Biochemist: The target is an NADH dehydrogenase from Cyperoideae, possibly just one domain: MAWRGNLSKGIKELRFLFCQTSPASSQTRDFVIKNYADLKTKNPKLPILIRECSGVEPQIWARYDMGVERCVRLDGLTAEQINAKLEEMAKAG

The starting binder is a nanobody: QVQLVQSGGGLVQAGGSLRLSCAASVRLGSIFLMGWYRQAPGKQRELVADIFDNGIINYADSGKGRFTISRDNAKNTVYLQMNRLKPEDTAVYYCHAAVLSREGEEAWGQGTQVTVSS

Predicted complex (target, then binder):
């Protein structure tokens, strides 16, 4: 439940990539719209970046200590499943 | 690098109104979301309102019905109109933006004090 407040313990930067108009990105865009404020409120110093690339498959990138990065592909996932993937990324740190 | 410059704020009696302004150094059309957060002493920073590039607006319950967020693309400025202010609204208010780009950027404004006297 409180895992969102611990994002910044392991994750140094979080990036969402998606296409603004692609149907494949609609669930990712909806997730960000609905959840960005909560993530930012609980992790005010954690950079949470929104990157737009035309035609790109929706993705989350997390940067950890020592420059280690992890990518999770989001195509085909619901907003609820995207939330579960973000929780997994938070615990991987 | 995006910069956010806040103006407005100050001291007002309960029941009064204030309008906060946040001017962006880039066109608002390149900004995915802008929002207002507030932080009272000893409390967690909390959302007040945000507005997305597609026009979706979210309001926190604490100000719903009293606060209105709006944007003026010609002035690259987002506003928070705060009406019927209460002492509980006393806080430092921060503007925030996430810029939509290939690199992505986010920024916080410098903060402005709002004090509501009873």
């Amino acid at each position: 439940m409180a895992w969102r407040g611990n994002l910044s313990k392991g994750i140094k930067e979080l990036r969402f990539l998606f296409c603004q108009t692609s149907p494949a990105s609609s669930q990712t865009r909806d997730f960000v719209i609905k959840n960005y404020a909560d993530l930012k409120t609980k992790n005010p110093k954690l950079p949470i970046l929104i990157r737009e690339c035309s035609g790109v498959e929706p993705q989350i990138w997390a940067r950890y200590d020592m420059g280690v990065e992890r990518c999770v592909r989001l195509d085909g996932l619901t907003a609820e499943q995207i939330n579960a993937k973000l929780e997994e990324m938070a615990k991987a740190g | 690098q995006v910069q956010l410059v806040q103006s407005g704020g100050g001291l007002v009696q309960a029941g009064g109104s204030l309008r906060l302004s946040c001017a962006a150094s880039v066109r608002l059309g390149s900004i995915f979301l802008m929002g207002w957060y507030r932080q009272a002493p000893g409390k967690q920073r909390e959302l007040v309102a945000d507005i997305f590039d597609n026009g979706i607006i979210n309001y926190a319950d604490s100000g719903k019905g009293r606060f209105t967020i709006s944007r003026d693309n010609a002035k690259n400025t987002v506003y928070l109109q705060m009406n019927r202010l209460k002492p509980e609204d006393t806080a430092v208010y921060y503007c925030h933006a996430a810029v939509l780009s290939r690199e992505g950027e986010e920024a916080w404004g410098q903060g402005t004090q709002v004090t509501v006297s009873s």

How does it sit?

Structural biologist: All structures and outcomes here are computed, not measured. Numbering runs sequentially along each chain, without an antibody scheme. The binder's framework, CDR1 and CDR2 lie against a target helix carrying Val32, Ile33, Tyr36 and Lys40. CDR3 reaches from that helix to the target strand containing Ile50 and Glu52.

Biochemist: What happens on changing phenylalanine 32 to leucine, in CDR1?

Structural biologist: That mutant scores far below the start, which remains the working design. The ring touches target Phe18, Arg29, Val32 and Ile50, whereas leucine reaches only Ile50. It seems too small to span this largely hydrophobic patch.

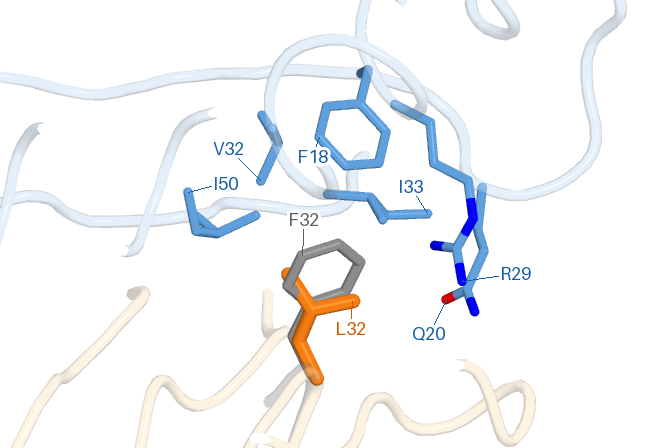
Phenylalanine 32 to leucine near target Phe18 and Ile50, with the old side chain gray, the new orange and target residues blue. Each close-up shows one of several predicted models, with close polar atoms joined by dashes; only those that persist from model to model count as bonds in the text.

Biochemist: And glutamate 106 to leucine, in CDR3?

Structural biologist: It scores below the working design. Glutamate hydrogen-bonds to target Tyr36 and forms a salt bridge with Lys40. Leucine instead rests against target Pro47, Ile48 and Leu49, which apparently cannot repay the lost polar interactions.

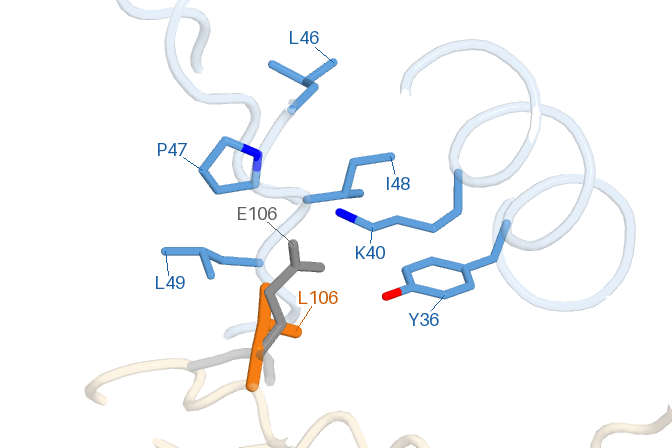
Glutamate 106 to leucine near target Tyr36, Lys40 and Leu49.

Biochemist: What about phenylalanine 32 to methionine?

Structural biologist: This scores below the working design, though by less than leucine here. Methionine keeps target Phe18, Val32 and Ile50 but loses Arg29. Its long, flexible chain probably covers part of what the ring fills.

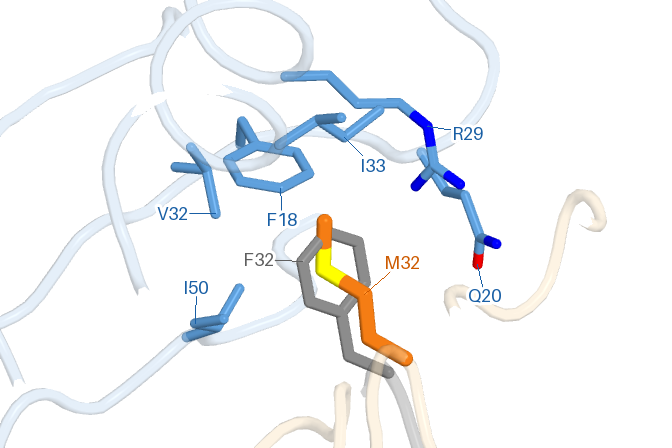
Phenylalanine 32 to methionine near target Phe18, Val32 and Ile50.

Biochemist: Alanine 98 to phenylalanine, in CDR3?

Structural biologist: The score falls far below the working design's. Alanine just grazes target Tyr36 and Ile50, and the mutant has no reliable predicted placement. I infer that the gap cannot take a ring.

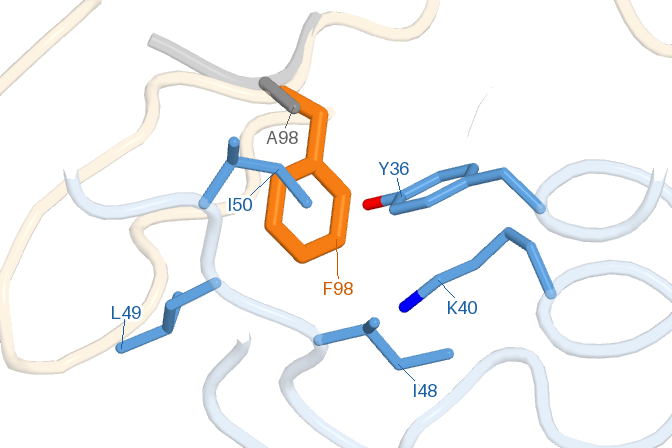
Alanine 98 to phenylalanine, overlaid on the earlier pose, near target Tyr36 and Ile50.

Biochemist: How does histidine 96 to glutamine fare, also in CDR3?

Structural biologist: It scores about level, so histidine stays. Histidine lies against target Tyr36 and Lys40. Glutamine loses Lys40 but keeps Tyr36 and hydrogen-bonds to it, perhaps an even trade.

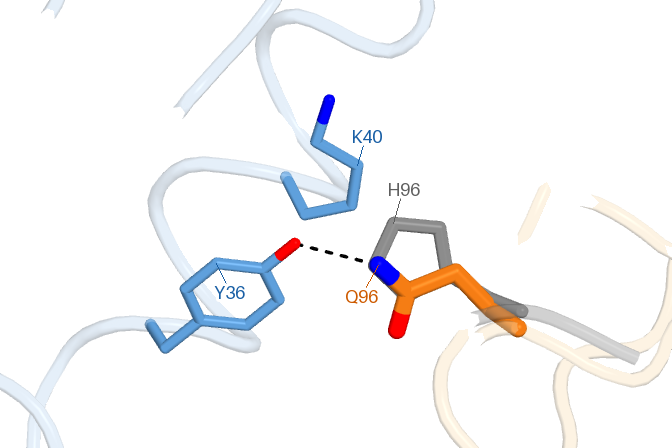
Histidine 96 to glutamine near target Tyr36 and Lys40.

Biochemist: Further along that loop, glycine 104 to phenylalanine?

Structural biologist: That scores far below the working design. Glycine skims target Leu49, Ile50 and Arg51, and with phenylalanine the complex cannot be placed with confidence. The loop may need to pass close to the strand, or bend in a way glycine makes easy.

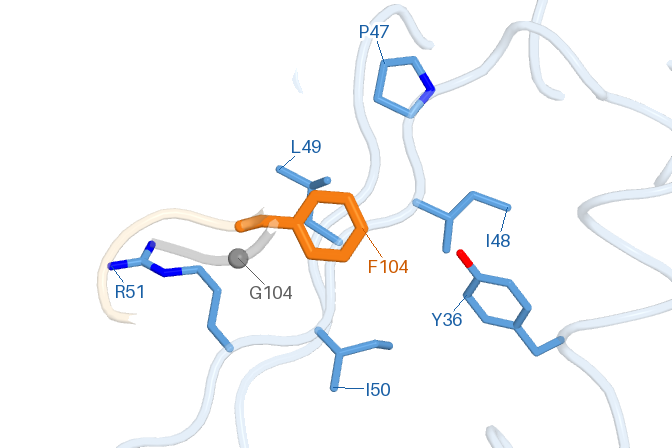
Glycine 104 to phenylalanine, overlaid on the earlier pose, near target Leu49, Ile50 and Arg51.

Biochemist: And leucine 100 to isoleucine, again in CDR3?

Structural biologist: It scores above the start and becomes the working design. Isoleucine retains leucine's contacts with target Gln20, Ile50 and Glu52, and adds Phe18. The two are the same size, so shape probably matters: branching nearer the backbone may fit this surface better, and suits an extended chain.

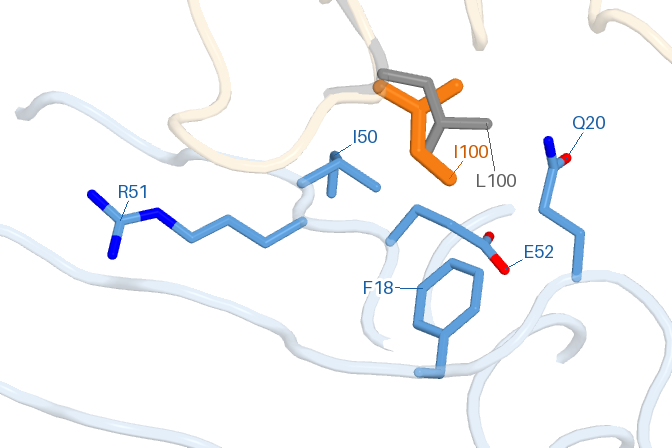
Leucine 100 to isoleucine near target Phe18, Gln20 and Ile50.

Biochemist: From there, phenylalanine 32 to isoleucine with serine 101 to glycine, in CDR3?

Structural biologist: The pair scores far below the working design. Position 32 keeps only target Ile50, while glycine preserves serine's backbone hydrogen bond with target Glu52. Losing the ring is a plausible cause, but a looser loop could contribute too.

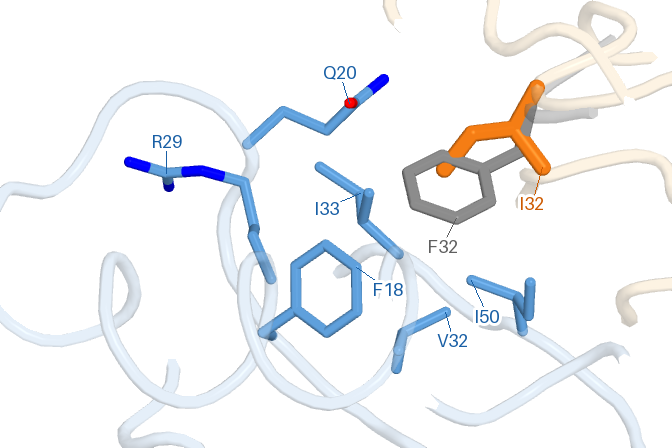
Phenylalanine 32 to isoleucine near target Phe18, Val32 and Ile50.

Biochemist: What does serine 101 to isoleucine do alone?

Structural biologist: It puts the score far below the working design's. The backbone bond with target Glu52 disappears, and isoleucine only brushes Arg51. Binder Ile100 also loses target Phe18 and Gln20, suggesting that the added bulk shifts the loop.

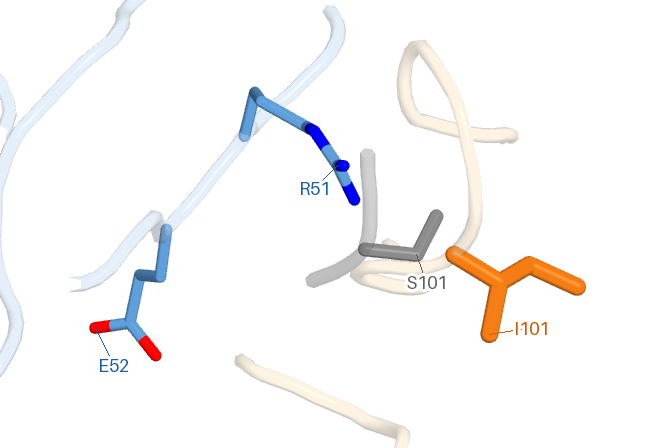
Serine 101 to isoleucine near target Arg51 and Glu52.

Biochemist: Alanine 98 to valine?

Structural biologist: The score is essentially unchanged, and alanine stays. Valine turns alanine's faint contacts with target Tyr36 and Ile50 into proper packing. There seems to be room for modest growth, but filling it brings no predicted gain.

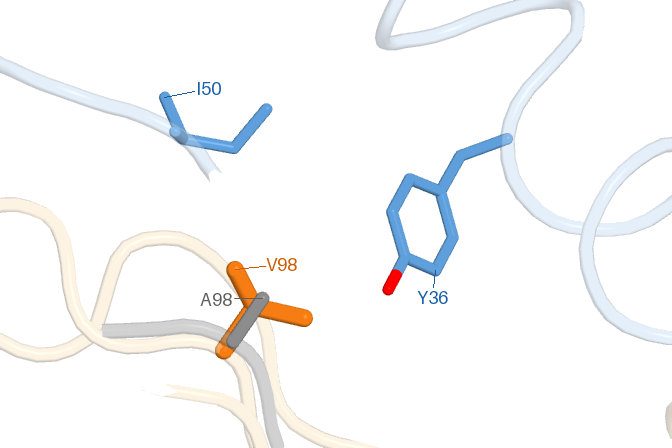
Alanine 98 to valine near target Tyr36 and Ile50.

Biochemist: How about glycine 104 to serine with glutamate 106 to aspartate?

Structural biologist: Together they score far below the working design. Serine grazes only target Leu49, losing Ile50 and Arg51. Aspartate keeps the salt bridge to target Lys40 but lacks glutamate's Pro47 contact and hydrogen bonds to Tyr36 and the Ile48 backbone. Reach may matter as well as charge, though either mutation could be responsible.

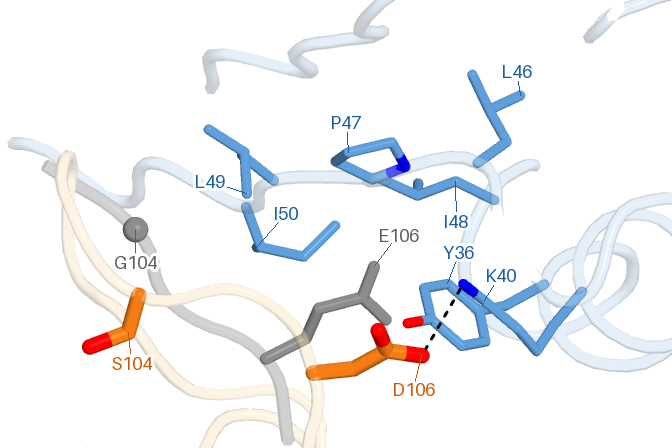
Glycine 104 to serine and glutamate 106 to aspartate near target Tyr36, Lys40 and Leu49.

Biochemist: Isoleucine 100 to proline?

Structural biologist: This one lands far below the working design. Proline loses target Phe18 and Gln20 and scarcely meets Ile50 and Glu52. Backbone hydrogen bonds from binder Ser101 to target Glu52 and binder Glu103 to target Arg51 also vanish. Proline's constrained backbone probably pulls the loop out of line with the strand.

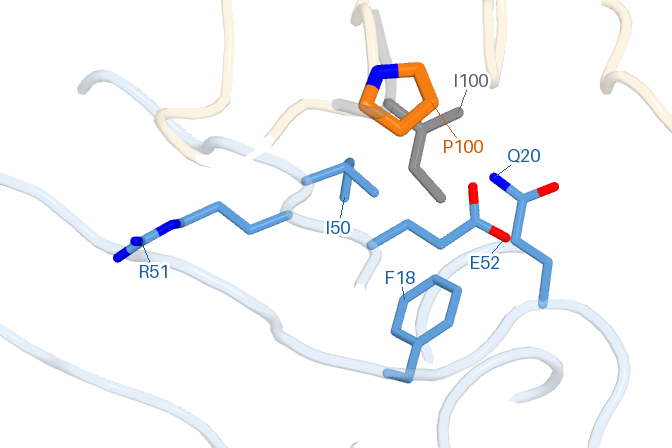
Isoleucine 100 to proline near target Ile50, Arg51 and Glu52.

Biochemist: And aspartate 50 to glutamate, in CDR2, with isoleucine 100 to valine?

Structural biologist: That combination scores below the working design. Either acid makes only glancing contact with target Ala37. Valine, a carbon shorter than isoleucine, keeps target Gln20, Ile50 and Glu52 but misses Phe18. That could explain the drop, although neither mutation is seen alone.

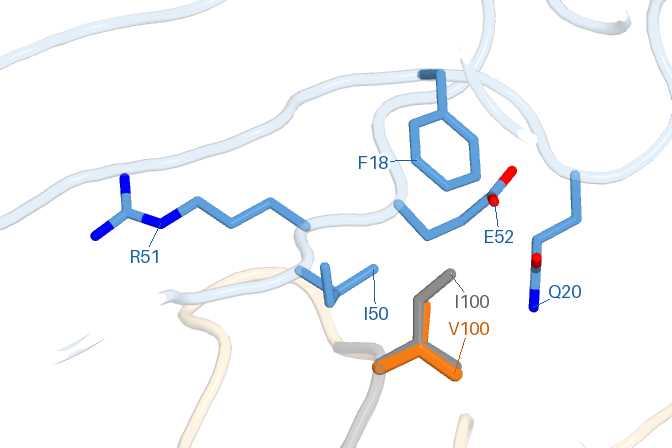
Isoleucine 100 to valine near target Phe18, Gln20 and Ile50.

Biochemist: Asparagine 54 to arginine, in CDR2?

Structural biologist: It scores on a par with the working design and is not kept. Asparagine sits loosely by target Arg29 and Ile33. Arginine hydrogen-bonds to the target's Gln20 backbone and leans against Arg29, where repulsion between positive charges may cancel the gain.

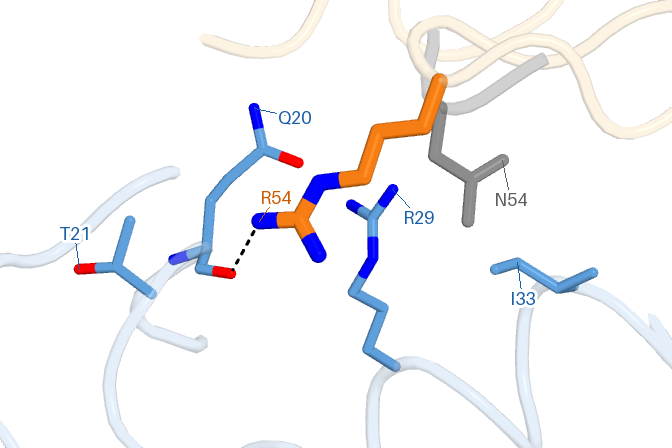
Asparagine 54 to arginine near target Gln20 and Arg29.

Biochemist: What about isoleucine 100 to arginine?

Structural biologist: Its score is below the working design's. Arginine forms a salt bridge with target Glu52 but gives up Phe18, Gln20 and Ile50. Nonpolar packing appears to be worth more here than a charge pair.

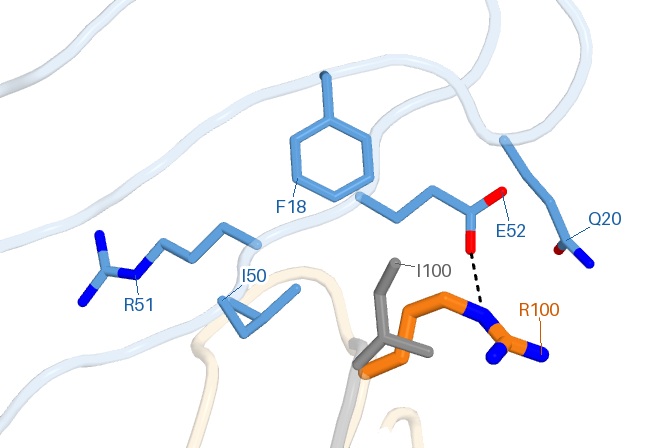
Isoleucine 100 to arginine near target Phe18, Ile50 and Glu52.

Biochemist: Phenylalanine 32 to serine?

Structural biologist: That scores far below the working design. Serine loses target Phe18, Arg29 and Val32 and hardly reaches Ile50. Binder Ile100 also loses target Phe18 and Gln20, so the ring may help seat CDR3 as well.

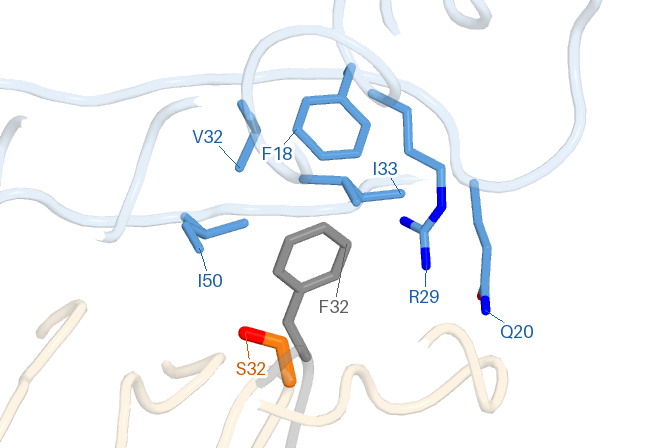
Phenylalanine 32 to serine near target Phe18, Val32 and Ile50.

Biochemist: And aspartate 53 to glutamate, in CDR2, with glutamate 106 to arginine?

Structural biologist: The double mutant scores far below the working design. No dependable arrangement is predicted, so there are no new contacts to read. In the working design, Asp53 forms a salt bridge with target Arg29, and Glu106 with target Lys40. Arginine facing that lysine would likely be repelled, but the longer acid at 53 may share the blame.

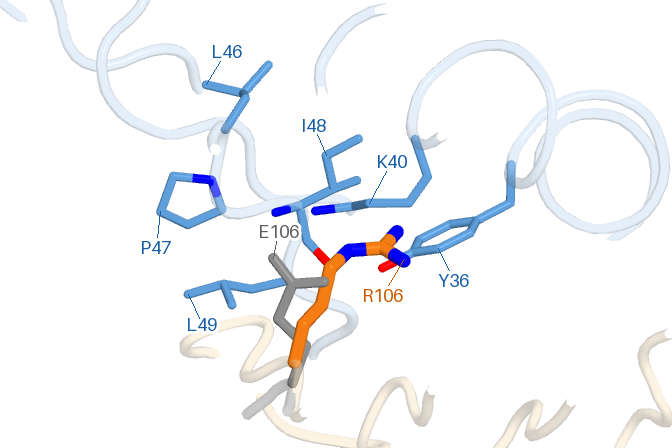
Glutamate 106 to arginine, overlaid on the earlier pose, near target Tyr36 and Lys40.

Biochemist: How about leucine 28 to isoleucine, in CDR1, with glutamate 103 to tyrosine, in CDR3?

Structural biologist: This pair scores above the working design and replaces it. Neither residue at 28 touches the target consistently, and tyrosine keeps glutamate's backbone hydrogen bond to target Arg51. Binder Glu106 gains packing against target Lys40, but the contacts do not really explain the improvement, and neither mutation can be credited alone.

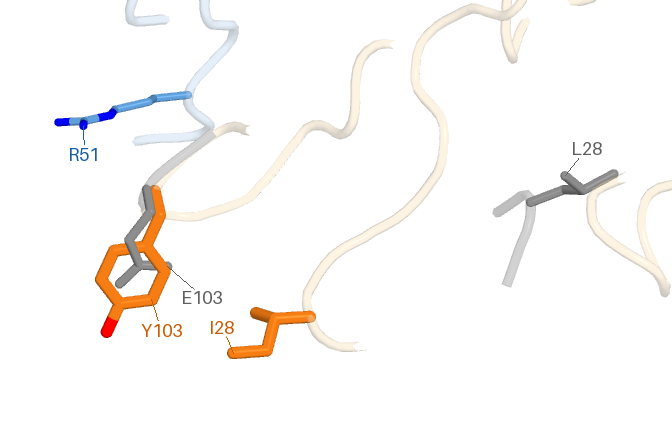
Leucine 28 to isoleucine and glutamate 103 to tyrosine, with target Arg51.

Biochemist: On that design, serine 101 to tryptophan?

Structural biologist: It scores far below the working design, so serine stays. The backbone bond with target Glu52 survives, but binder Tyr37, His96 and Trp108 lose their packing with target Ala37, Lys40 and Pro44, respectively. As with isoleucine here, bulk may disturb how the binder sits.

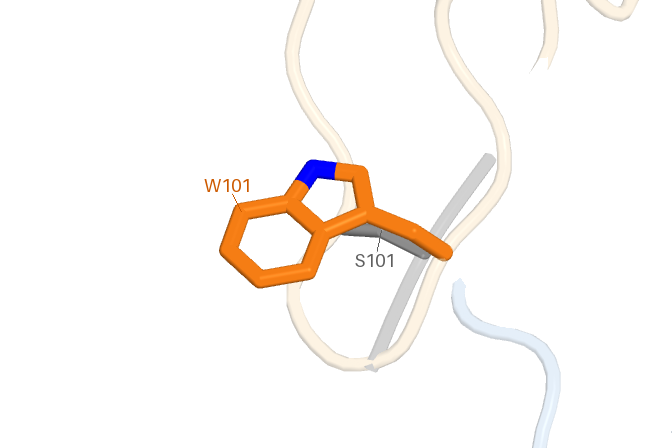
Serine 101 to tryptophan, with no target residue close enough to be drawn.

Biochemist: Which design is best overall?

Structural biologist: The one combining leucine 28 to isoleucine, leucine 100 to isoleucine and glutamate 103 to tyrosine. It scores far above the start, with a confidently predicted interface.

Its sequence is: QVQLVQSGGGLVQAGGSLRLSCAASVRIGSIFLMGWYRQAPGKQRELVADIFDNGIINYADSGKGRFTISRDNAKNTVYLQMNRLKPEDTAVYYCHAAVISRYGEEAWGQGTQVTVSS

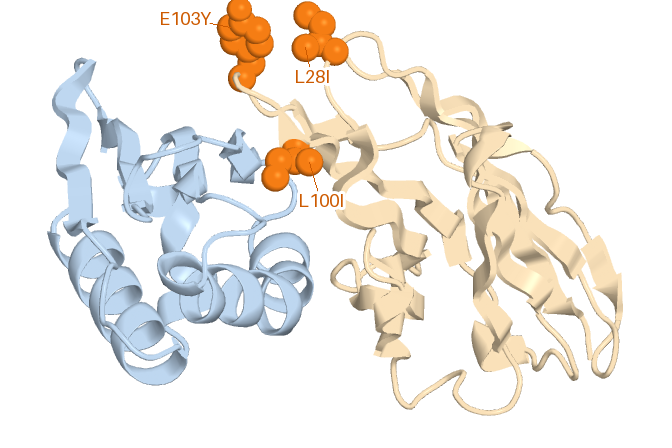
The final complex, with the target pale blue, the binder pale orange and side chains that differ from the start as orange spheres.

Biochemist: So what does this target want from a binder?

Structural biologist: The predictions favor hydrophobic cover over target Phe18 and Ile50, from an aromatic ring at binder position 32 and isoleucine at 100. They also favor glutamate at 106, pairing with target Lys40 and reaching the Ile48 backbone. CDR3 runs close to the target strand, with backbone hydrogen bonds from 101 and 103, and does best with serine at 101 and glycine at 104. Ile28 and Tyr103 are supported only as a pair.

Binder Leu33, Tyr37, Leu47, Phe52, Ile56 and Trp108 line the target helix, though their importance is untested. Glutamine at 96, arginine at 54 and valine at 98 are tolerated without gain. The predictions argue against shrinking 32, proline or arginine at 100, removing the negative charge at 106, and bulky side chains at 98, 101 or 104.